The target is a DUF192 domain-containing protein from Pseudomonadota.

Target sequence: MRCLLKYSLISLLALVLSQHSYAFEREAIRLDTAKGSITIEVELAITPAERKQGLMGRDDFGPGDAMLFIYPGEQRLSFWMKGTPVSLDIIFFDGEGAWLNTAYGTIPFSLDSYSSVAPGRYVLEVVAGEAKRLGIGEGTLLLGKAGP

Starting design, VH then VL, each numbered straight through from its first residue: VH: EVQLQQSGPELVQPGASVKISCKTSGYTFTDYPMHWVKQSHGKSLEWIGGINAGSGKASYKQSFKDKATLTVDKSSSTAYMELNSLTSEDSAVYYCATYLFAYWGQGTLVTVSA VL: DILLTQSPAILSVSPGERVSFSCRASQSISKNLHWFQQRINGSPRLLIEYVSRLVSGIPSRFSGSGSGTDFTLTINSVESEDIADYYCQQLGYDSFTFGSGTKLEIK

Every structure described here, and the effect of every sequence change, was inferred by computer modelling of the interface; none of it was measured.

The first variant put asparagine in place of Tyr32, alanine in place of Ser59 and phenylalanine in place of Leu100 in VH, and lysine in place of Arg53 in VL. It was predicted to be strongly deleterious, so the starting design remained the working design. VH Tyr32, in CDR-H1, had rested against target Tyr104, Ser59 against Ile107, and Leu100 against Ala128. VL Arg53, in CDR-L2, had paired with the opposite charge of target Glu130. The variant's placement was too uncertain to show what replaced these contacts. Losing the aromatic ring at VH position 32 may have contributed, but the four edits cannot be separated.

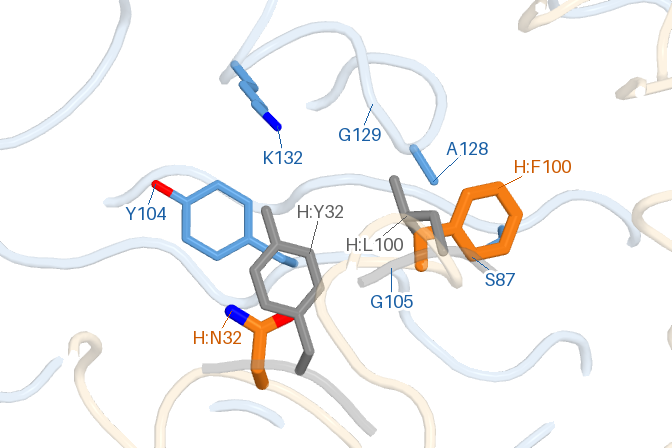
Close-up of asparagine in place of VH Tyr32 and phenylalanine in place of VH Leu100 near target Tyr104, Ala128 and Lys132, with old side chains gray, new ones orange and the target's residues blue. Dashes in these pictures mark polar contacts in a single prediction; some don't hold up in repeat predictions, and the text doesn't count them.

The next variant carried tyrosine in place of Asp31 and alanine in place of Pro33 in VH, with arginine in place of both Leu91 and Gly92 in VL. It was expected to hurt badly, and the working design stayed as it was. Asp31 had lain against target Tyr104, and Pro33 against Gly105 and Ile107. The two VL residues, in CDR-L3, had only light contact with a stretch including target Pro85, Val86, Ser87 and Pro108. No dependable pose emerged. Two added positive charges probably suited that largely uncharged stretch poorly.

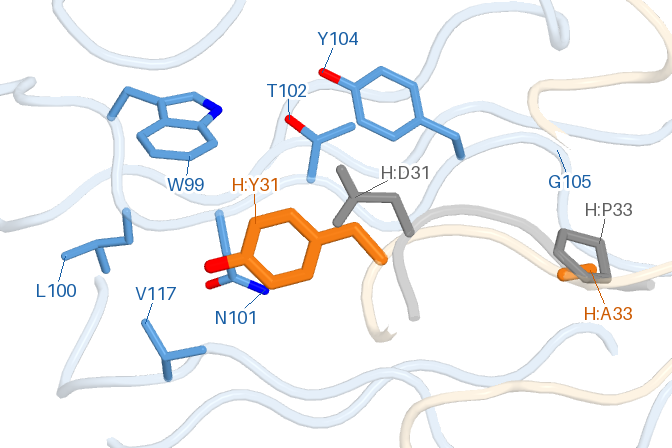
Close-up of tyrosine in place of VH Asp31 and alanine in place of VH Pro33, with target Tyr104 and Gly105 among the residues drawn.

Lysine in place of VH Tyr32 was then combined with lysine in place of VL Arg53. This pair, too, was predicted to be strongly deleterious and was not kept. Before the change, Tyr32 met target Tyr104, while Arg53 bridged to Glu130 and also lay along Arg133, a neighbor of like charge. Lysine preserves the positive charge at VL position 53, so loss of the aromatic ring in VH is a plausible contributor. The model gave no trustworthy contacts with which to check this.

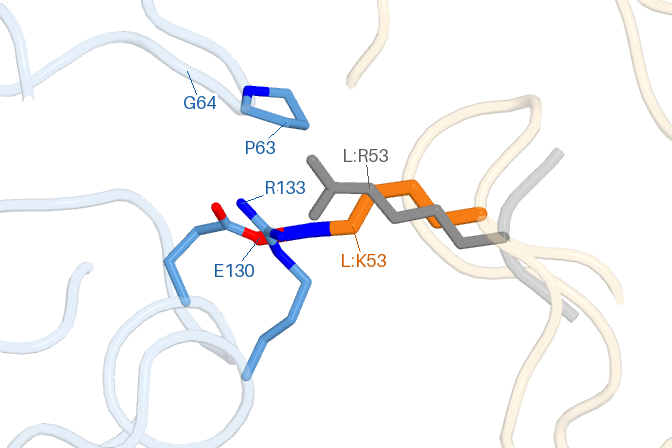
Close-up of lysine in place of VL Arg53, with target Pro63, Glu130 and Arg133.

Another variant changed the same two positions, with glycine in place of VH Tyr32 and phenylalanine in place of VL Arg53. It was expected to hurt by a wide margin, leaving the working design unchanged. This time the contacts could be read: Gly32 made only slight contact with target Tyr104, and Phe53 settled against Pro63. An uncharged phenylalanine cannot replace the salt bridge to Glu130, which probably contributed to the loss.

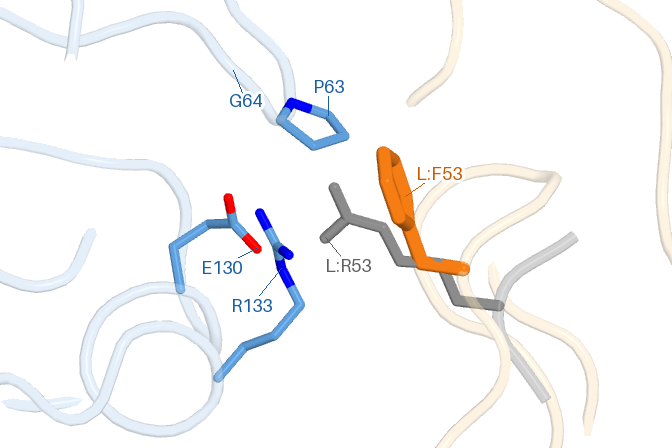
Close-up of phenylalanine in place of VL Arg53, with target Pro63, Glu130 and Arg133.

Four VH edits came next: valine in place of Asp31, valine in place of His35, glutamate in place of Gly50 and alanine in place of Ser55. Together they were predicted to be strongly deleterious, and none was carried forward. Asp31 had touched target Tyr104, His35 had touched Ile107, and Ser55, in CDR-H2, had hydrogen-bonded to Asp112. Gly50 had only brushed Ile107. The new pose was unreliable, but a charged side chain beside nonpolar Ile107 is one likely source of trouble.

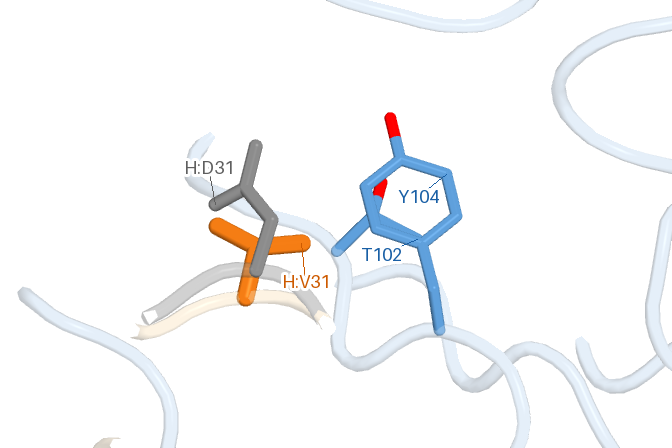
Close-up of valine in place of VH Asp31, laid onto the earlier design's pose, with target Thr102 and Tyr104.

In CDR-L3, glycine in place of VL Tyr93 and proline in place of VL Asp94 were predicted to be beneficial, and both entered the working design. Tyr93 had packed against target Asp59 and Pro85. Gly93 gave up that side-chain contact but kept the hydrogen bond between its backbone and that of Pro85. Asp94 had hardly met Phe109, whereas Pro94 lay against it. Replacing a charged residue with a nonpolar one beside this aromatic ring may explain the gain.

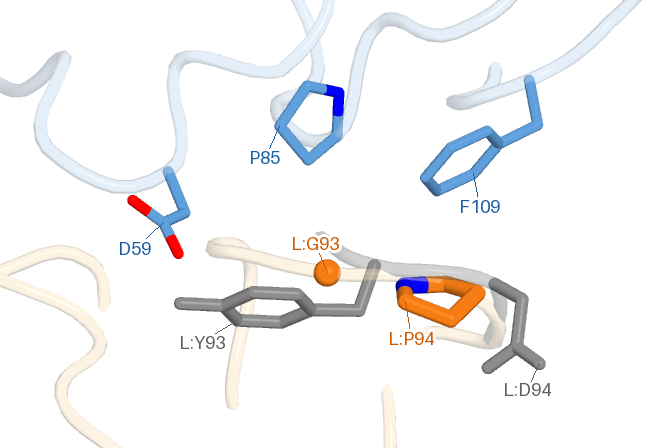
Close-up of glycine in place of VL Tyr93 and proline in place of VL Asp94, with target Asp59, Pro85 and Phe109.

The following variant had lysine in place of Gly50 and methionine in place of Tyr99 in VH, plus valine in place of Leu91 and alanine in place of Pro94 in VL. It was expected to hurt severely, and the working design kept its existing residues. VH Tyr99, in CDR-H3, had packed against target Lys132, and VL Pro94 against Phe109; Leu91 had made only light contacts. No new contacts could be trusted. Lysine again placed a charge near Ile107, a possible but unisolated cause.

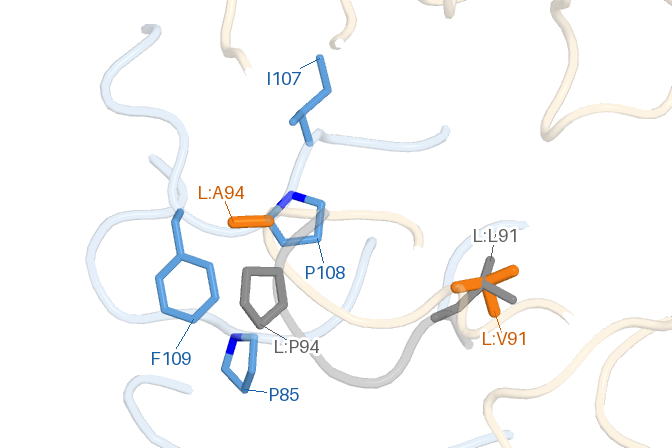
Close-up of alanine in place of VL Pro94 and valine in place of VL Leu91, laid onto the earlier design's pose, with target Pro85, Ile107, Pro108 and Phe109.

Arginine in place of VH Gly50 was tried with aspartate in place of Asn32, phenylalanine in place of Leu91 and valine in place of Phe96 in VL. The variant was predicted to be deleterious and was set aside. The whole pose shifted. Arg50 packed on target Ile107, Asp32 hydrogen-bonded to the backbone of Ser87, and Phe91 packed on Ser87. Even a new salt bridge between VH Lys57 and target Asp112 did not bring a better prediction. Phe96 had covered Ser87 and Pro108; the smaller Val96 held no steady contact, which may have contributed.

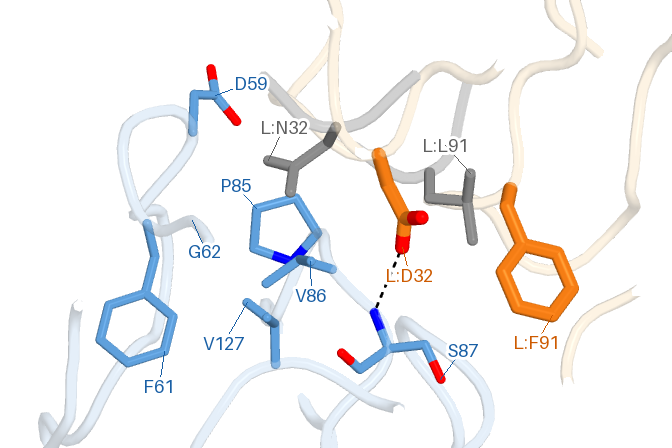
Close-up of aspartate in place of VL Asn32 and phenylalanine in place of VL Leu91, with target Phe61, Val86 and Ser87.

Next, four VL edits were combined: lysine in place of Ser28, isoleucine in place of Arg53, valine in place of Leu91 and aspartate in place of Gly92. The outcome was predicted to be strongly deleterious, so the working design did not change. Position 28 had no steady contact before or after, and positions 91 and 92 still made only light ones. Ile53 moved onto target Pro63 but, being uncharged, lost the salt bridge to Glu130, a likely contributor.

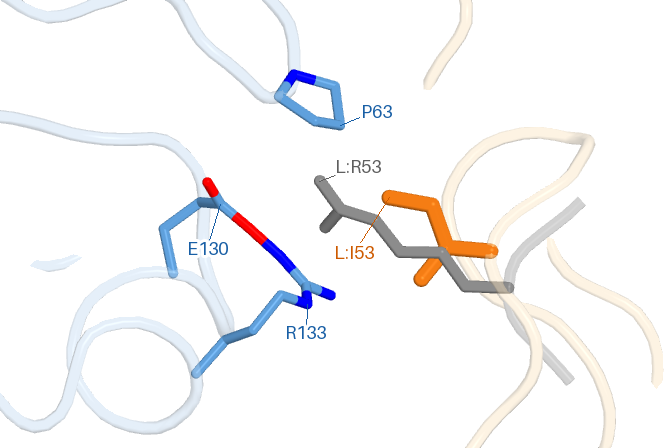
Close-up of isoleucine in place of VL Arg53, with target Pro63, Glu130 and Arg133.

Glycine in place of VH Lys57 and phenylalanine in place of VL Leu91 were predicted to be beneficial as a pair, and the working design took up both. Lys57 had packed on target Asp112, which Gly57 hardly reached. Phe91, in contrast, packed on Ser87 and Ala128 where leucine had made only light contacts. The larger aromatic side chain may have helped, although phenylalanine here had also been part of a losing combination. Why losing lysine beside an acidic residue should be tolerated is not evident from the contacts.

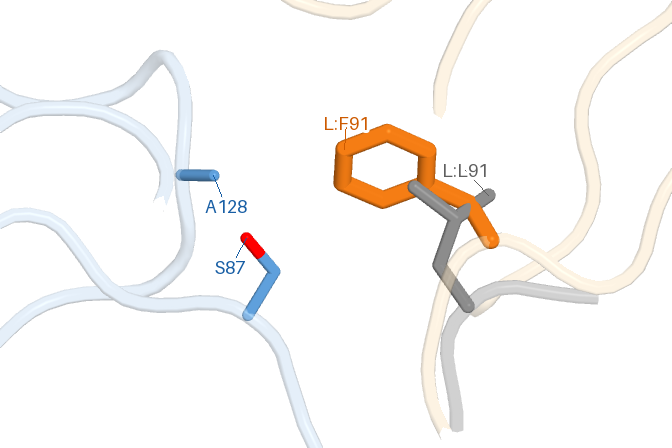
Close-up of phenylalanine in place of VL Leu91, with target Ser87 and Ala128.

The next variant put serine in place of Gly50 and isoleucine in place of Leu100 in VH, and histidine in place of Asn32 and leucine in place of Gly92 in VL. It was predicted to be beneficial, and all four edits were carried forward. Ser50 packed on target Ile107, and Ile100 touched Gly129 as well as Ala128. His32, in CDR-L1, hydrogen-bonded to the backbones of Asp59 and Phe61 and packed on Val86. Leu92 packed on Asp59 and Pro85, where glycine had offered almost nothing. The added side-chain contact probably helped, but no single edit can claim the gain.

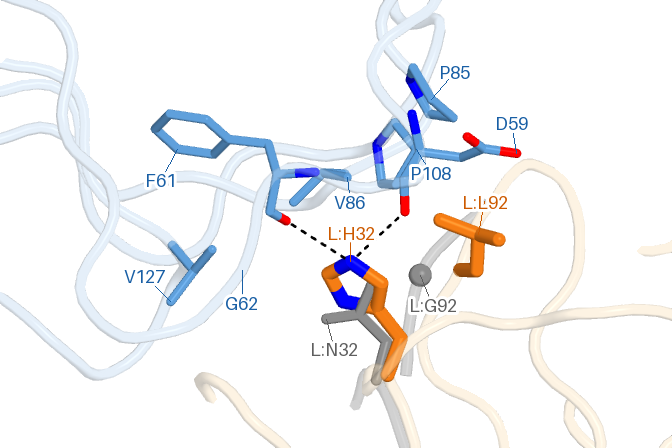
Close-up of histidine in place of VL Asn32 and leucine in place of VL Gly92, with target Asp59, Phe61, Pro85 and Val86.

Lysine in place of VH Ser50 and phenylalanine in place of VL Leu92 were then tested together. The pair was expected to hurt greatly, and the working design retained serine and leucine. Ser50 had packed on target Ile107, and Leu92 on Asp59 and Pro85; the new arrangement could not be resolved with any assurance. A long, charged side chain near Ile107 again seems a poor match, though the larger Phe92 may share the blame.

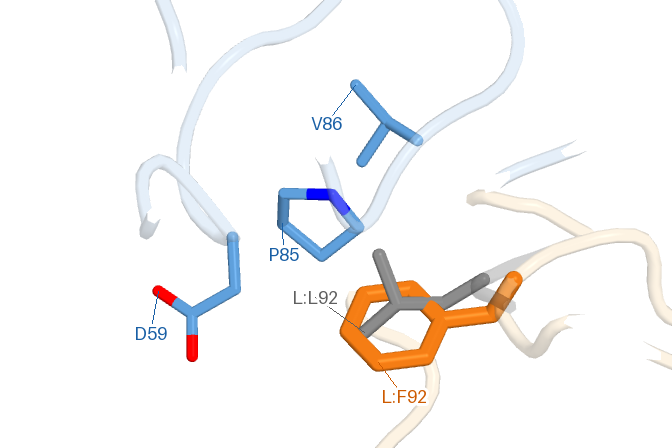
Close-up of phenylalanine in place of VL Leu92, with target Asp59, Pro85 and Val86.

Proline in place of VH Ser55 and histidine in place of VL Phe91 were predicted to be neutral together, and the working design was left alone. Pro55 still packed on target Asp112 but lost serine's hydrogen bond, and His91 made less contact with Ser87 than phenylalanine had. Meanwhile, VH Asn52 gained a hydrogen bond to Ser110 and contact with Ile107, which Pro33 also reached. These gains may have offset the losses.

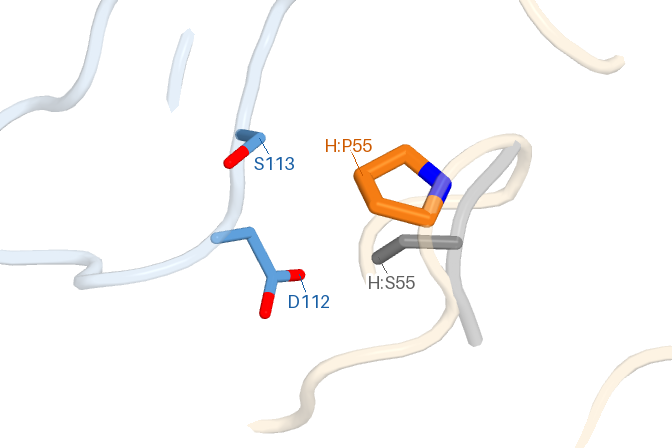
Close-up of proline in place of VH Ser55, with target Asp112 and Ser113.

Aspartate in place of VH Asn52 accompanied leucine in place of VL Gly93 in a variant predicted to be strongly deleterious; neither edit was kept. Asn52 had packed on target Tyr114, whereas Asp52 came close to Asp112, which carries the same charge. Leu93 lost the backbone hydrogen bond to Pro85, and neighboring Leu92 lost its packing there. The disrupted contact with Pro85 probably contributed, but the VH edit may have done so too.

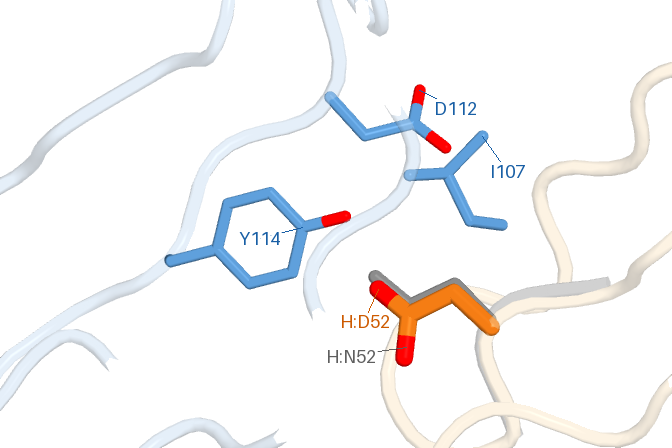
Close-up of aspartate in place of VH Asn52, with target Ile107, Asp112 and Tyr114.

Another variant combined lysine in place of Asn52 and glycine in place of Ser59 in VH with lysine in place of Ser30 and leucine in place of Gly93 in VL. It, too, was expected to hurt badly, and the working design stood. Lys52 kept its packing on target Tyr114 and gained a hydrogen bond to the backbone of Ser113. Gly59 lost a slight contact with Ile107, while Lys30 changed little. Leu93 again cost the backbone hydrogen bond to Pro85, the likeliest shared weakness of these last two variants.

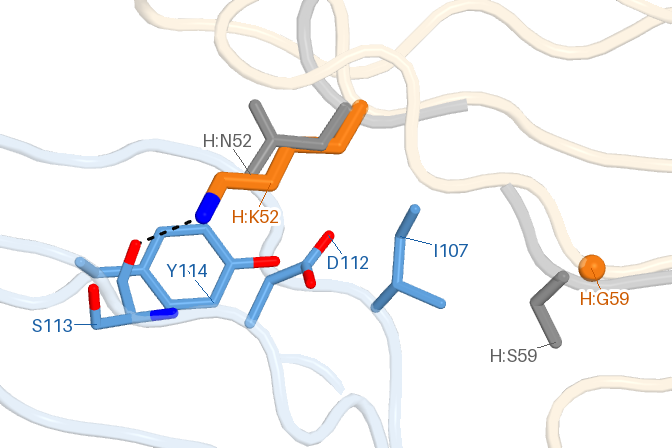
Close-up of lysine in place of VH Asn52 and glycine in place of VH Ser59, with target Ile107, Asp112, Ser113 and Tyr114.

The best design overall was the one that had gained VH Ser50 and Ile100 with VL His32 and Leu92, on top of the earlier VH Gly57 and VL Phe91, Gly93 and Pro94. It was predicted to be far better than the starting design.

Final design, VH then VL: VH: EVQLQQSGPELVQPGASVKISCKTSGYTFTDYPMHWVKQSHGKSLEWIGSINAGSGGASYKQSFKDKATLTVDKSSSTAYMELNSLTSEDSAVYYCATYIFAYWGQGTLVTVSA VL: DILLTQSPAILSVSPGERVSFSCRASQSISKHLHWFQQRINGSPRLLIEYVSRLVSGIPSRFSGSGSGTDFTLTINSVESEDIADYYCQQFLGPSFTFGSGTKLEIK

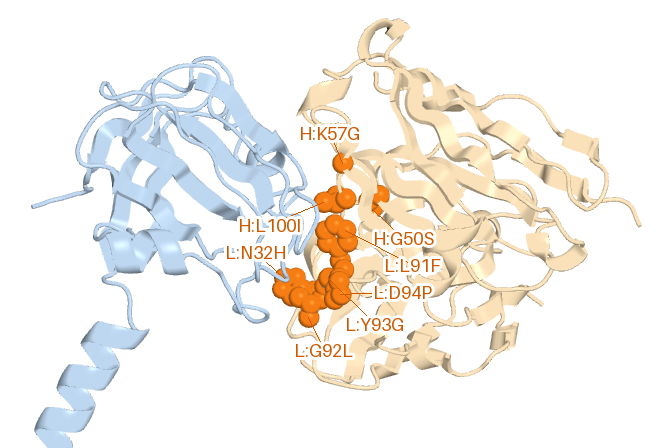
The whole final complex, with the target pale blue, the binder pale orange and the side chains that differ from the start shown as orange spheres.

Taken together, the predictions favor a binder whose VH keeps an aromatic residue at position 32, against target Tyr104 and Lys132, and a small, uncharged one at position 50, beside Ile107. Every charged residue tried at position 50 was in a losing variant. In CDR-H3, Tyr99 meets Asp89, Lys132 and the backbone of Gly129, and is worth keeping, though its only replacement was tested in company. Isoleucine at position 100 suits the small surface of Ala128 and Gly129.

In VL, the predictions favor arginine at position 53 to pair with Glu130; all its replacements lost, but always alongside other edits. Histidine at position 32 can reach the backbones of Asp59 and Phe61. CDR-L3 appears to want a medium-sized nonpolar residue at 92, glycine at 93 to keep the backbone bond to Pro85, and proline at 94 against Phe109. Phenylalanine at 91 is favored less firmly, since histidine there was neutral in combination. The choices to avoid are added charge at VL positions 91 and 92, and leucine at 93. VH Ser55 seems more forgiving, while Asn52 is best left alone until its replacements are tested without a change at VL position 93.